Biochemist: The target is a bacterial TIGR04076 family protein: MAVTFPKIGNQVIAKVIGMQNDCTIGMKVGDEFELSVHQCGNFCGYFYHNLFNWVTTLQFGGTFPLFENPDIQVWDCPNAKNRVQVELKRIKR

The starting antibody Fv, numbered sequentially along each chain, is: VH: EVQLVQSGAEVKKPGASVKVSCKASGYTFIGYVIHWVRQAPGQGLEWIGYINVLQDIITYRRKFQGRVTMTADTSTSTVYMELSSLRSEDTAVYYCARGSRPGRVFDGFAYWGQGTLVTVSS VL: DVQVTQSPSSLSASVGDRVTITCRSSQSLKLDEDTYPLSWYLHKPGKAPQLLIYEASKRASGVPDRFSGSGSGTDFTLTISSLQPEDFATYYCQQLIRFPLTFGQGTKVEIK

Structure prediction before any mutation:
Amino acid sequence: MAVTFPKIGNQVIAKVIGMQNDCTIGMKVGDEFELSVHQCGNFCGYFYHNLFNWVTTLQFGGTFPLFENPDIQVWDCPNAKNRVQVELKRIKR
Amino acid sequence: EVQLVQSGAEVKKPGASVKVSCKASGYTFIGYVIHWVRQAPGQGLEWIGYINVLQDIITYRRKFQGRVTMTADTSTSTVYMELSSLRSEDTAVYYCARGSRPGRVFDGFAYWGQGTLVTVSS
Amino acid sequence: DVQVTQSPSSLSASVGDRVTITCRSSQSLKLDEDTYPLSWYLHKPGKAPQLLIYEASKRASGVPDRFSGSGSGTDFTLTISSLQPEDFATYYCQQLIRFPLTFGQGTKVEIK
């Protein structure tokens, strides 16, 4: 059984840019994941849940003025032990 | 212009605590993380940890865990680092520092405070 | 922890000399094909450190072009093409891929 995801709004890419300890599910520095309101692929579910509002914001053209470049946001994982940080980048379709 | 202005030098006895301030100006305070770094006499630079004010996330280097506390006051745009149970080995210049990019912890430290000498002596 | 080790620990040079300092990491610092999060700093006594190079090869704003960085993987180099009087200082590399964000032990560049 296969699912497909609609390509609506902008593309959002998460890149792992650093960490303290190995990610619980094995994400590595430099890994990239496409995120959307419909899916997170193999990206960490806990981190995705924490990022959902920002993924929605980026996908549908919103901005968060604390980030000078409106296409880029940077967020820490809520897992305090592993301290993974990702960069979210919006790419217009 | 981005500026980080630190509190003045401190002299403390072993077992005491010290709280160093770092007042930020010239940028959106909560948008950037603040790191702390120290240099003991005759030694290299040593990273202590960082505070992410926006997410209320703090990471301490393991050797300082339990003795260091970092806090922020958004109303004064000031970050604090408190080091407790001071030993003579804690004698150092303490610096606050900021990266170039908002939210990014893994970034070169482009802006530094002037440093605060903390001397621990009997 | 990721360790970074500088070589040499110190050197003596004259104004106008070409100076090369190396930094070796205990693990690869590769973020992606174009990015290695390694920084170089200049530090003089009584002053704050000054960022010279970021991401291995990119010159920070306001840094003279006599400073250049290169390298990939685990091996990185800072080069000063023609040493000036203000360049006598201690230089540090720093890896920025894993906590703790470790600095090299430093390289002191002294006047001959």
């Amino acid at each position: 059984m296969a699912v497909t995801f609609p390509k609506i709004g902008n593309q959002v890419i998460a890149k792992v840019i650093g960490m303290q300890n190995d990610c619980t599910i094995g994400m590595k520095v430099g890994d990239e994941f496409e995120l959307s309101v419909h899916q997170c692929g193999n990206f960490c579910g806990y981190f995705y849940h924490n990022l959902f509002n920002w993924v929605t914001t980026l996908q549908f053209g919103g901005t968060f003025p604390l980030f000078e470049n409106p296409d880029i946001q940077v967020w820490d994982c809520p897992n305090a032990k592993n301290r993974v940080q990702v960069e979210l980048k919006r790419i217009k379709r | 212009e981005v500026q980080l202005v630190q509190s003045g030098a401190e002299v403390k006895k072993p077992g005491a605590s010290v709280k160093v301030s770092c007042k930020a100006s010239g940028y959106t305070f909560i948008g950037y993380v603040i790191h702390w770094v120290r240099q003991a006499p005759g030694q290299g630079l040593e990273w202590i940890g960082y505070i992410n004010v926006l997410q209320d996330i703090i990471t301490y280097r393991r050797k300082f865990q339990g003795r260091v506390t970092m806090t922020a006051d958004t109303s004064t745009s000031t970050v604090y680092m408190e080091l407790s149970s001071l030993r003579s080995e804690d004698t150092a210049v303490y610096y606050c520092a900021r990266g170039s990019r908002p939210g990014r912890v893994f970034d070169g430290f482009a802006y530094w405070g002037q440093g605060t000498l903390v001397t621990v002596s009997s | 922890d990721v360790q970074v080790t500088q070589s040499p620990s110190s050197l003596s040079a004259s104004v106008g000399d070409r100076v090369t300092i190396t930094c070796r990491s205990s693990q690869s610092l590769k973020l992606d094909e174009d990015t290695y999060p390694l920084s170089w700093y200049l530090h003089k006594p009584g002053k704050a450190p000054q960022l010279l190079i970021y991401e291995a090869s990119k010159r920070a704003s306001g840094v003279p072009d006599r400073f250049s960085g290169s390298g990939s993987g685990t091996d990185f180099t800072l080069t000063i093409s023609s040493l000036q009087p203000e360049d006598f200082a201690t230089y540090y590399c720093q890896q920025l891929i894993r906590f703790p964000l470790t600095f090299g032990q430093g390289t002191k560049v002294e006047i001959k």

Structural biologist: All structures and effects on binding here are computed predictions, not measurements.

Biochemist: With the starting design as the template, what does heavy-chain Q55R do?

Structural biologist: Predicted affinity falls. In CDR-H2, the glutamine rests against target W75 and D76 and hydrogen-bonds to the backbone of D76. The arginine variant cannot be placed reliably, so poor accommodation of its large guanidinium group is only a guess.

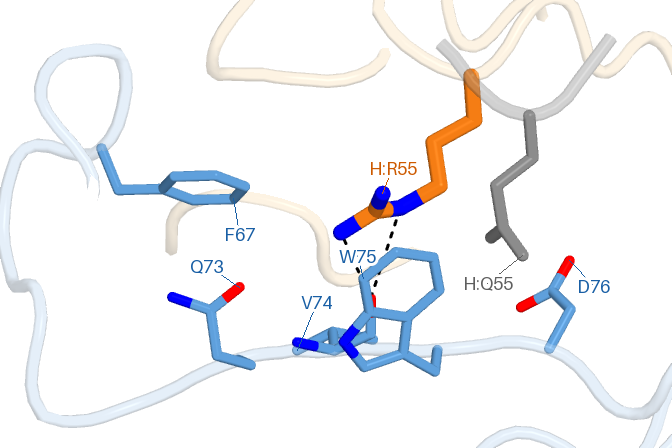
Heavy-chain Q55R near target W75 and D76, with the old side chain gray, the new one orange and target residues blue. These views use one predicted model apiece and draw its polar contacts as dashes; the text goes by what most predictions agree on, which may be fewer bonds.

Biochemist: What about heavy-chain G103L, in CDR-H3?

Structural biologist: It scores far above the template and replaces it. Glycine offers only a backbone hydrogen bond to target Q85. Leucine keeps that and nestles against target L66, F67 and W75. Covering this hydrophobic patch probably outweighs the contacts lost elsewhere with target L66 and E68. Heavy-chain N52 also gains a hydrogen bond to target D76.

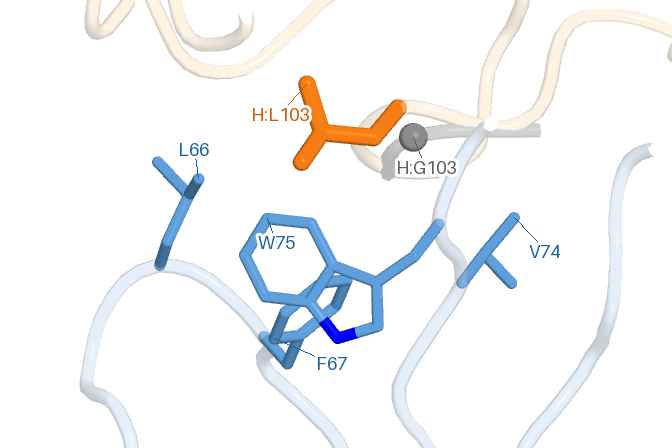
Heavy-chain G103L with target L66, F67 and W75.

Biochemist: And heavy-chain N52Y?

Structural biologist: The predicted effect is strongly negative. The mutation removes the CDR-H2 amide that bonds to target D76, and no dependable binding arrangement emerges. A tyrosine ring may be too large for that space.

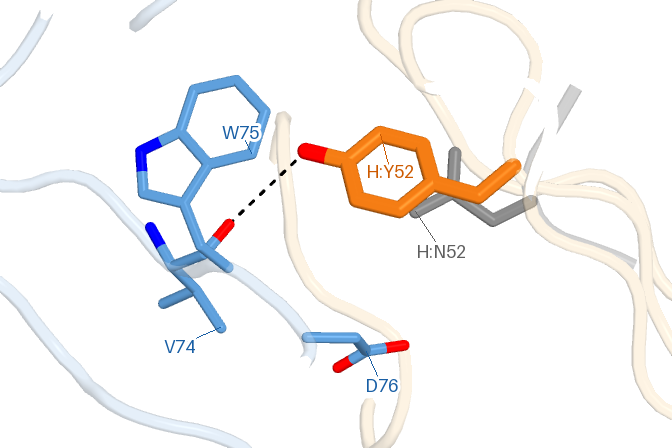
Heavy-chain N52Y beside target V74, W75 and D76.

Biochemist: How does heavy-chain L103Y fare together with light-chain R98S?

Structural biologist: The pair is far inferior by the score. The leucine covers the target's hydrophobic patch, while the CDR-L3 arginine touches target M19 and forms a salt bridge with D22. Tyrosine may fit the patch poorly, but the modelled complex is uncertain and neither mutation is tested alone.

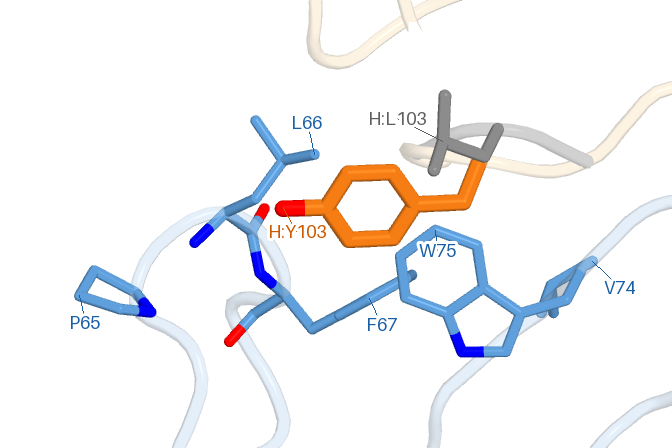
Heavy-chain L103Y, overlaid on the template's pose, with target L66, F67 and W75.

Biochemist: What happens with heavy-chain Y50F and T59D?

Structural biologist: Predicted affinity falls sharply. In the template's CDR-H2, the tyrosine hydrogen-bonds to target D76 and the threonine to target R83. Phenylalanine lacks the hydroxyl, and aspartate brings a negative charge that could suit R83 but repel D76. Without a trustworthy structure, the cause stays open.

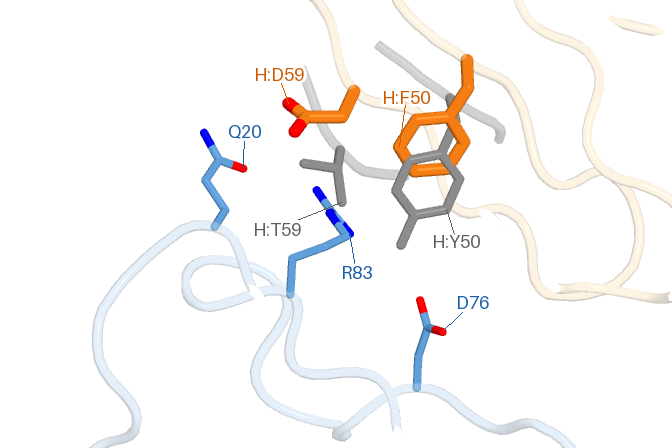
Heavy-chain Y50F and T59D with target Q20, D76 and R83.

Biochemist: And heavy-chain T28D with F106L?

Structural biologist: That scores far below the template. The CDR-H1 threonine contacts target L66, and the CDR-H3 phenylalanine lies across target G18, M19 and Q85. A charge beside a hydrophobic residue or the loss of the ring could each hurt, but the variant's placement is too uncertain to tell.

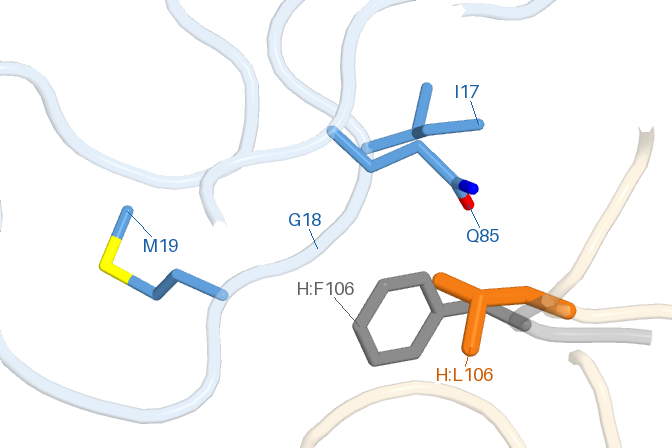
Heavy-chain F106L near target G18, M19 and Q85.

Biochemist: What does heavy-chain R104N give?

Structural biologist: The predicted effect is negative. This CDR-H3 arginine lies against target I17 and V74 and forms a salt bridge with E87. Asparagine, shorter and neutral, retains only V74, which suggests that reach and charge matter. The bond from heavy-chain N52 to target D76 also disappears.

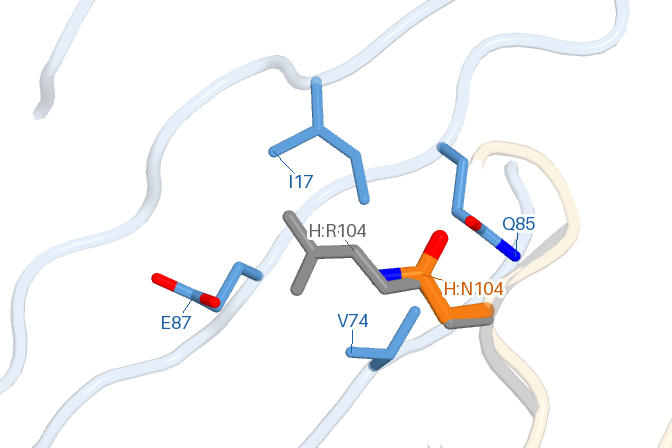
Heavy-chain R104N with target I17, V74 and E87.

Biochemist: How about light-chain R98H?

Structural biologist: It scores about level with the template, which stays. Histidine gives up the contact with target M19 and the salt bridge to D22, touching target V29 instead. That salt bridge seems dispensable, at least with this replacement.

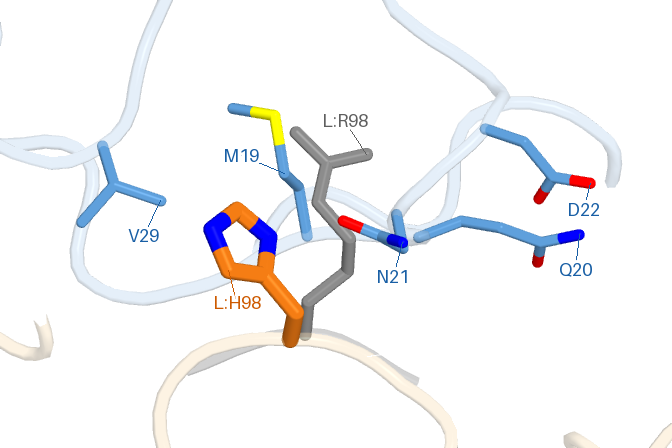
Light-chain R98H among target M19, D22 and V29.

Biochemist: And heavy-chain Q55L?

Structural biologist: Predicted affinity hardly moves, and the mutation is not kept. Leucine still meets target W75 but loses D76, as do heavy-chain Y50 and N52. Heavy-chain Y32 regains a hydrogen bond to target E68. Either these changes offset each other or the bonds to D76 contribute little.

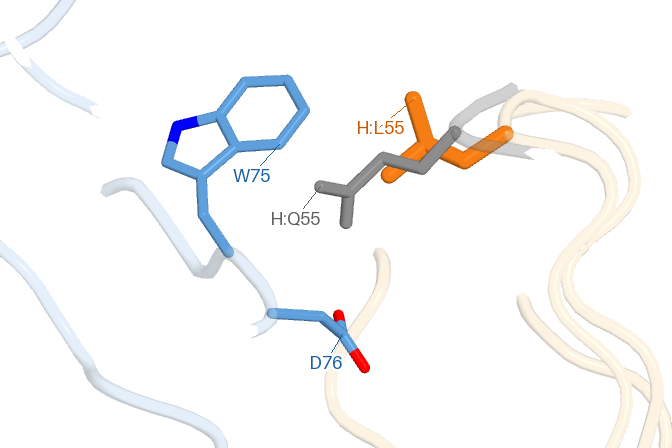
Heavy-chain Q55L beside target W75 and D76.

Biochemist: What comes of combining heavy-chain L54F and Q55K?

Structural biologist: The pair is superior by the score and becomes the template. Where leucine reaches only target W75, phenylalanine spans F64, L66 and W75. Lysine stays against W75 but lets go of target D76. Heavy-chain I30 and P102 pick up target L66, and heavy-chain Y32 bonds to target E68, while heavy-chain Y50 and N52 lose their bonds to D76. Fuller coverage of the hydrophobic patch is a plausible reason, though neither mutation can be credited alone.

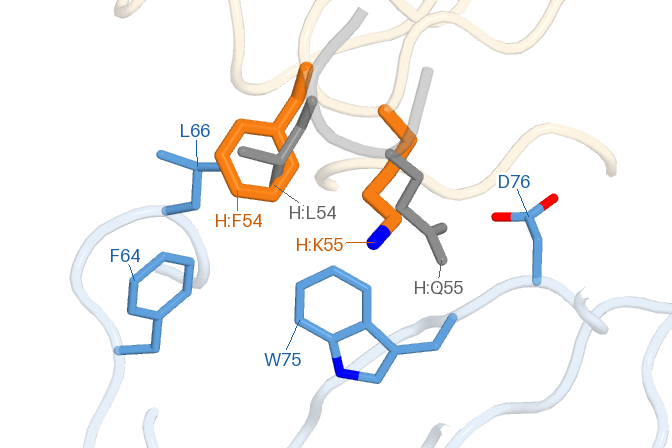
Heavy-chain L54F and Q55K with target F64, L66, W75 and D76.

Biochemist: What about heavy-chain R104F?

Structural biologist: Predicted affinity falls steeply. The ring keeps target I17 but loses V74 and cannot form the salt bridge with E87. Hydrophobic bulk apparently does not substitute for that charge pairing.

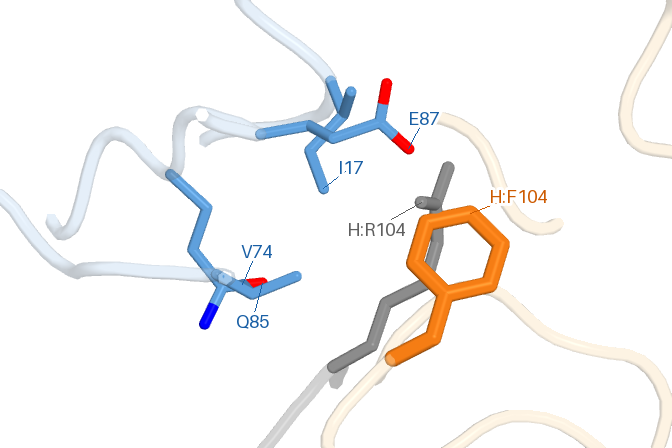
Heavy-chain R104F near target I17, V74 and E87.

Biochemist: And heavy-chain R104V?

Structural biologist: It is far inferior by the score. Valine keeps target V74 but loses I17 and E87. Like asparagine and phenylalanine, it preserves only part of arginine's packing and no salt bridge, so either loss could contribute.

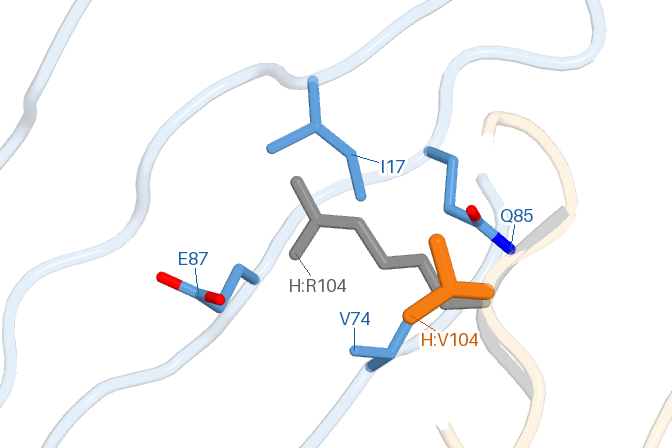
Heavy-chain R104V with target I17, V74 and E87.

Biochemist: How does the trial of heavy-chain N52A with V105Y turn out?

Structural biologist: The predicted effect is strongly negative. The asparagine only grazes target D76 in this template, and alanine makes no consistent contact. In CDR-H3, tyrosine still touches target Q85, reaches R83 and hydrogen-bonds to D76, but the valine's backbone bond to Q85 is gone. So is the backbone bond from heavy-chain I58 to target R83. The ring may displace the loops despite its added contacts, although the two mutations cannot be separated.

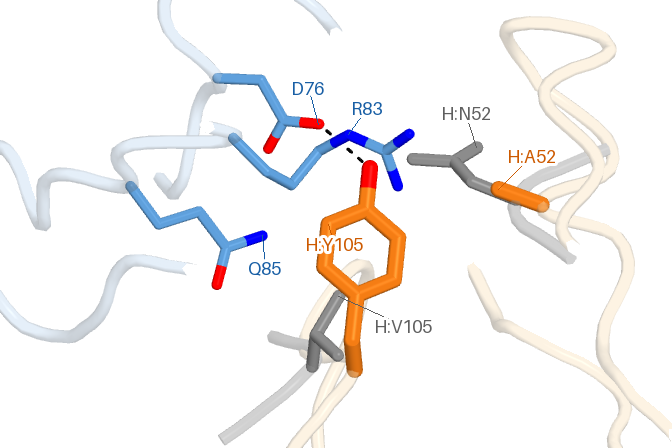
Heavy-chain N52A and V105Y with target D76, R83 and Q85.

Biochemist: What does light-chain I97T do?

Structural biologist: Predicted affinity is essentially unchanged, and the template stays. Threonine loses the contact with target V29 but preserves the backbone-to-backbone hydrogen bond with target M19. This CDR-L3 position probably contributes mainly through its backbone.

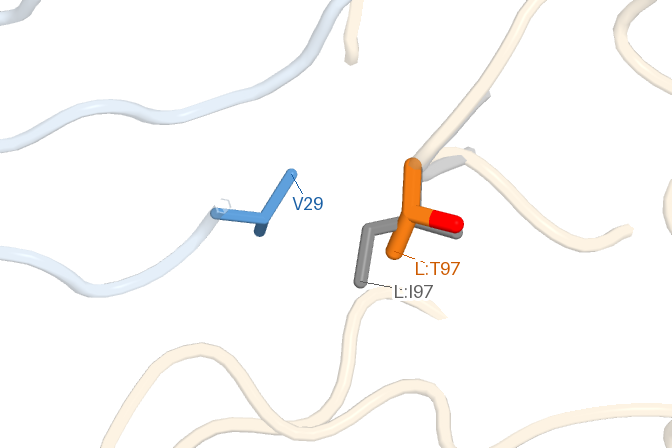
Light-chain I97T beside target V29.

Biochemist: And light-chain F99D?

Structural biologist: The predicted effect is roughly neutral, so it is not carried forward. Aspartate keeps the backbone bond to target M19 and the contact with Q20. It no longer touches target R83, despite their opposite charges, while heavy-chain I57 now does. The ring appears unnecessary.

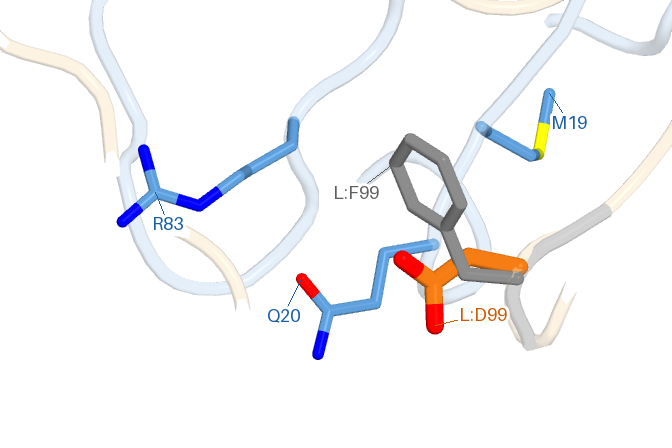
Light-chain F99D with target M19, Q20 and R83.

Biochemist: What about light-chain F99L?

Structural biologist: Predicted affinity rises, making this the template. Like phenylalanine, leucine bonds through its backbone to target M19 and sits against Q20 and R83. Heavy-chain I57 gains target R83 and heavy-chain R104 loses target V74, but both shifts also occur with aspartate. Leucine may simply fit more comfortably; the contacts alone do not explain the gain.

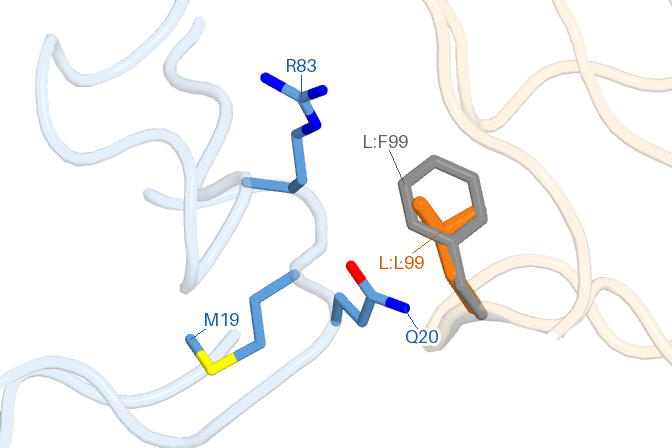
Light-chain F99L near target M19, Q20 and R83.

Biochemist: How do heavy-chain F54Y and T59V fare?

Structural biologist: They score about the same as the template and are not adopted. Tyrosine covers target F64, L66 and W75 just as phenylalanine does. Valine trades threonine's hydrogen bond to target R83 for packing against it, while heavy-chain I58 loses its backbone bond and light-chain L99 its contact there. The interactions around R83 seem to allow some variation.

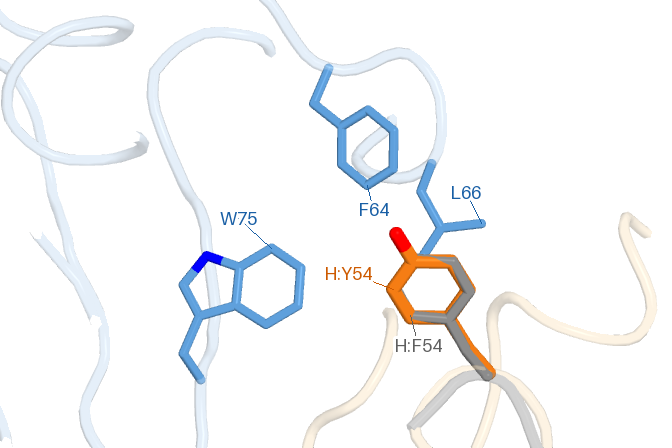
Heavy-chain F54Y with target F64, L66 and W75.

Biochemist: And heavy-chain F106V?

Structural biologist: It scores far below the template. Valine touches target I17 instead of G18, M19 and Q85, and light-chain I97 loses its backbone bond to target M19. The broad ring probably both covers this surface and helps seat CDR-L3, which would also fit the result of the pair containing heavy-chain F106L.

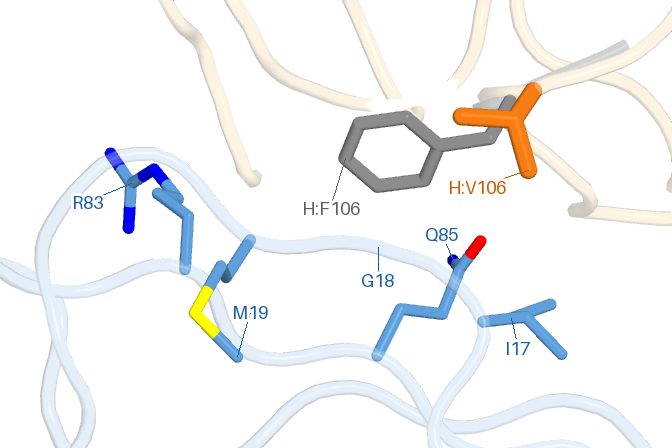
Heavy-chain F106V among target I17, G18, M19 and Q85.

Biochemist: Which design is best overall?

Structural biologist: The one carrying heavy-chain L54F, Q55K and G103L with light-chain F99L, which scores far above the start and has a confidently predicted interface: VH: EVQLVQSGAEVKKPGASVKVSCKASGYTFIGYVIHWVRQAPGQGLEWIGYINVFKDIITYRRKFQGRVTMTADTSTSTVYMELSSLRSEDTAVYYCARGSRPLRVFDGFAYWGQGTLVTVSS VL: DVQVTQSPSSLSASVGDRVTITCRSSQSLKLDEDTYPLSWYLHKPGKAPQLLIYEASKRASGVPDRFSGSGSGTDFTLTISSLQPEDFATYYCQQLIRLPLTFGQGTKVEIK

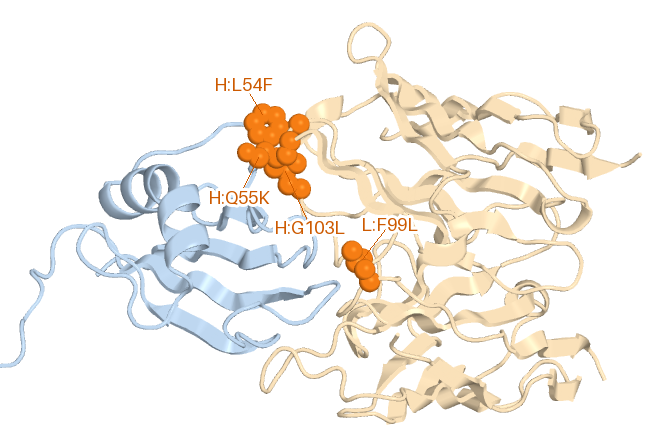
The final complex, with the target pale blue, the binder pale orange and side chains that differ from the start as orange spheres.

Biochemist: So what does this target want from a binder?

Structural biologist: The predictions favor hydrophobic cover over target F64, L66, F67 and W75, supplied by leucine at heavy-chain 103 and, alongside heavy-chain K55, an aromatic ring at 54. In CDR-H3 they also favor arginine at 104 for target I17 and E87, phenylalanine at 106 over target G18 and M19, and a compact residue at 105 that preserves the backbone bond to target Q85. Light-chain 97 to 99 tolerate more variety while their backbone bonds to target M19 hold, with leucine preferred at 99.

The predictions argue against replacing heavy-chain R104, shrinking heavy-chain F106, or putting tyrosine at heavy-chain 52 or arginine at 55. Tyrosine at heavy-chain 103 or 105 and the heavy-chain Y50F and T59D combination also look best avoided, though that evidence comes only from paired mutations.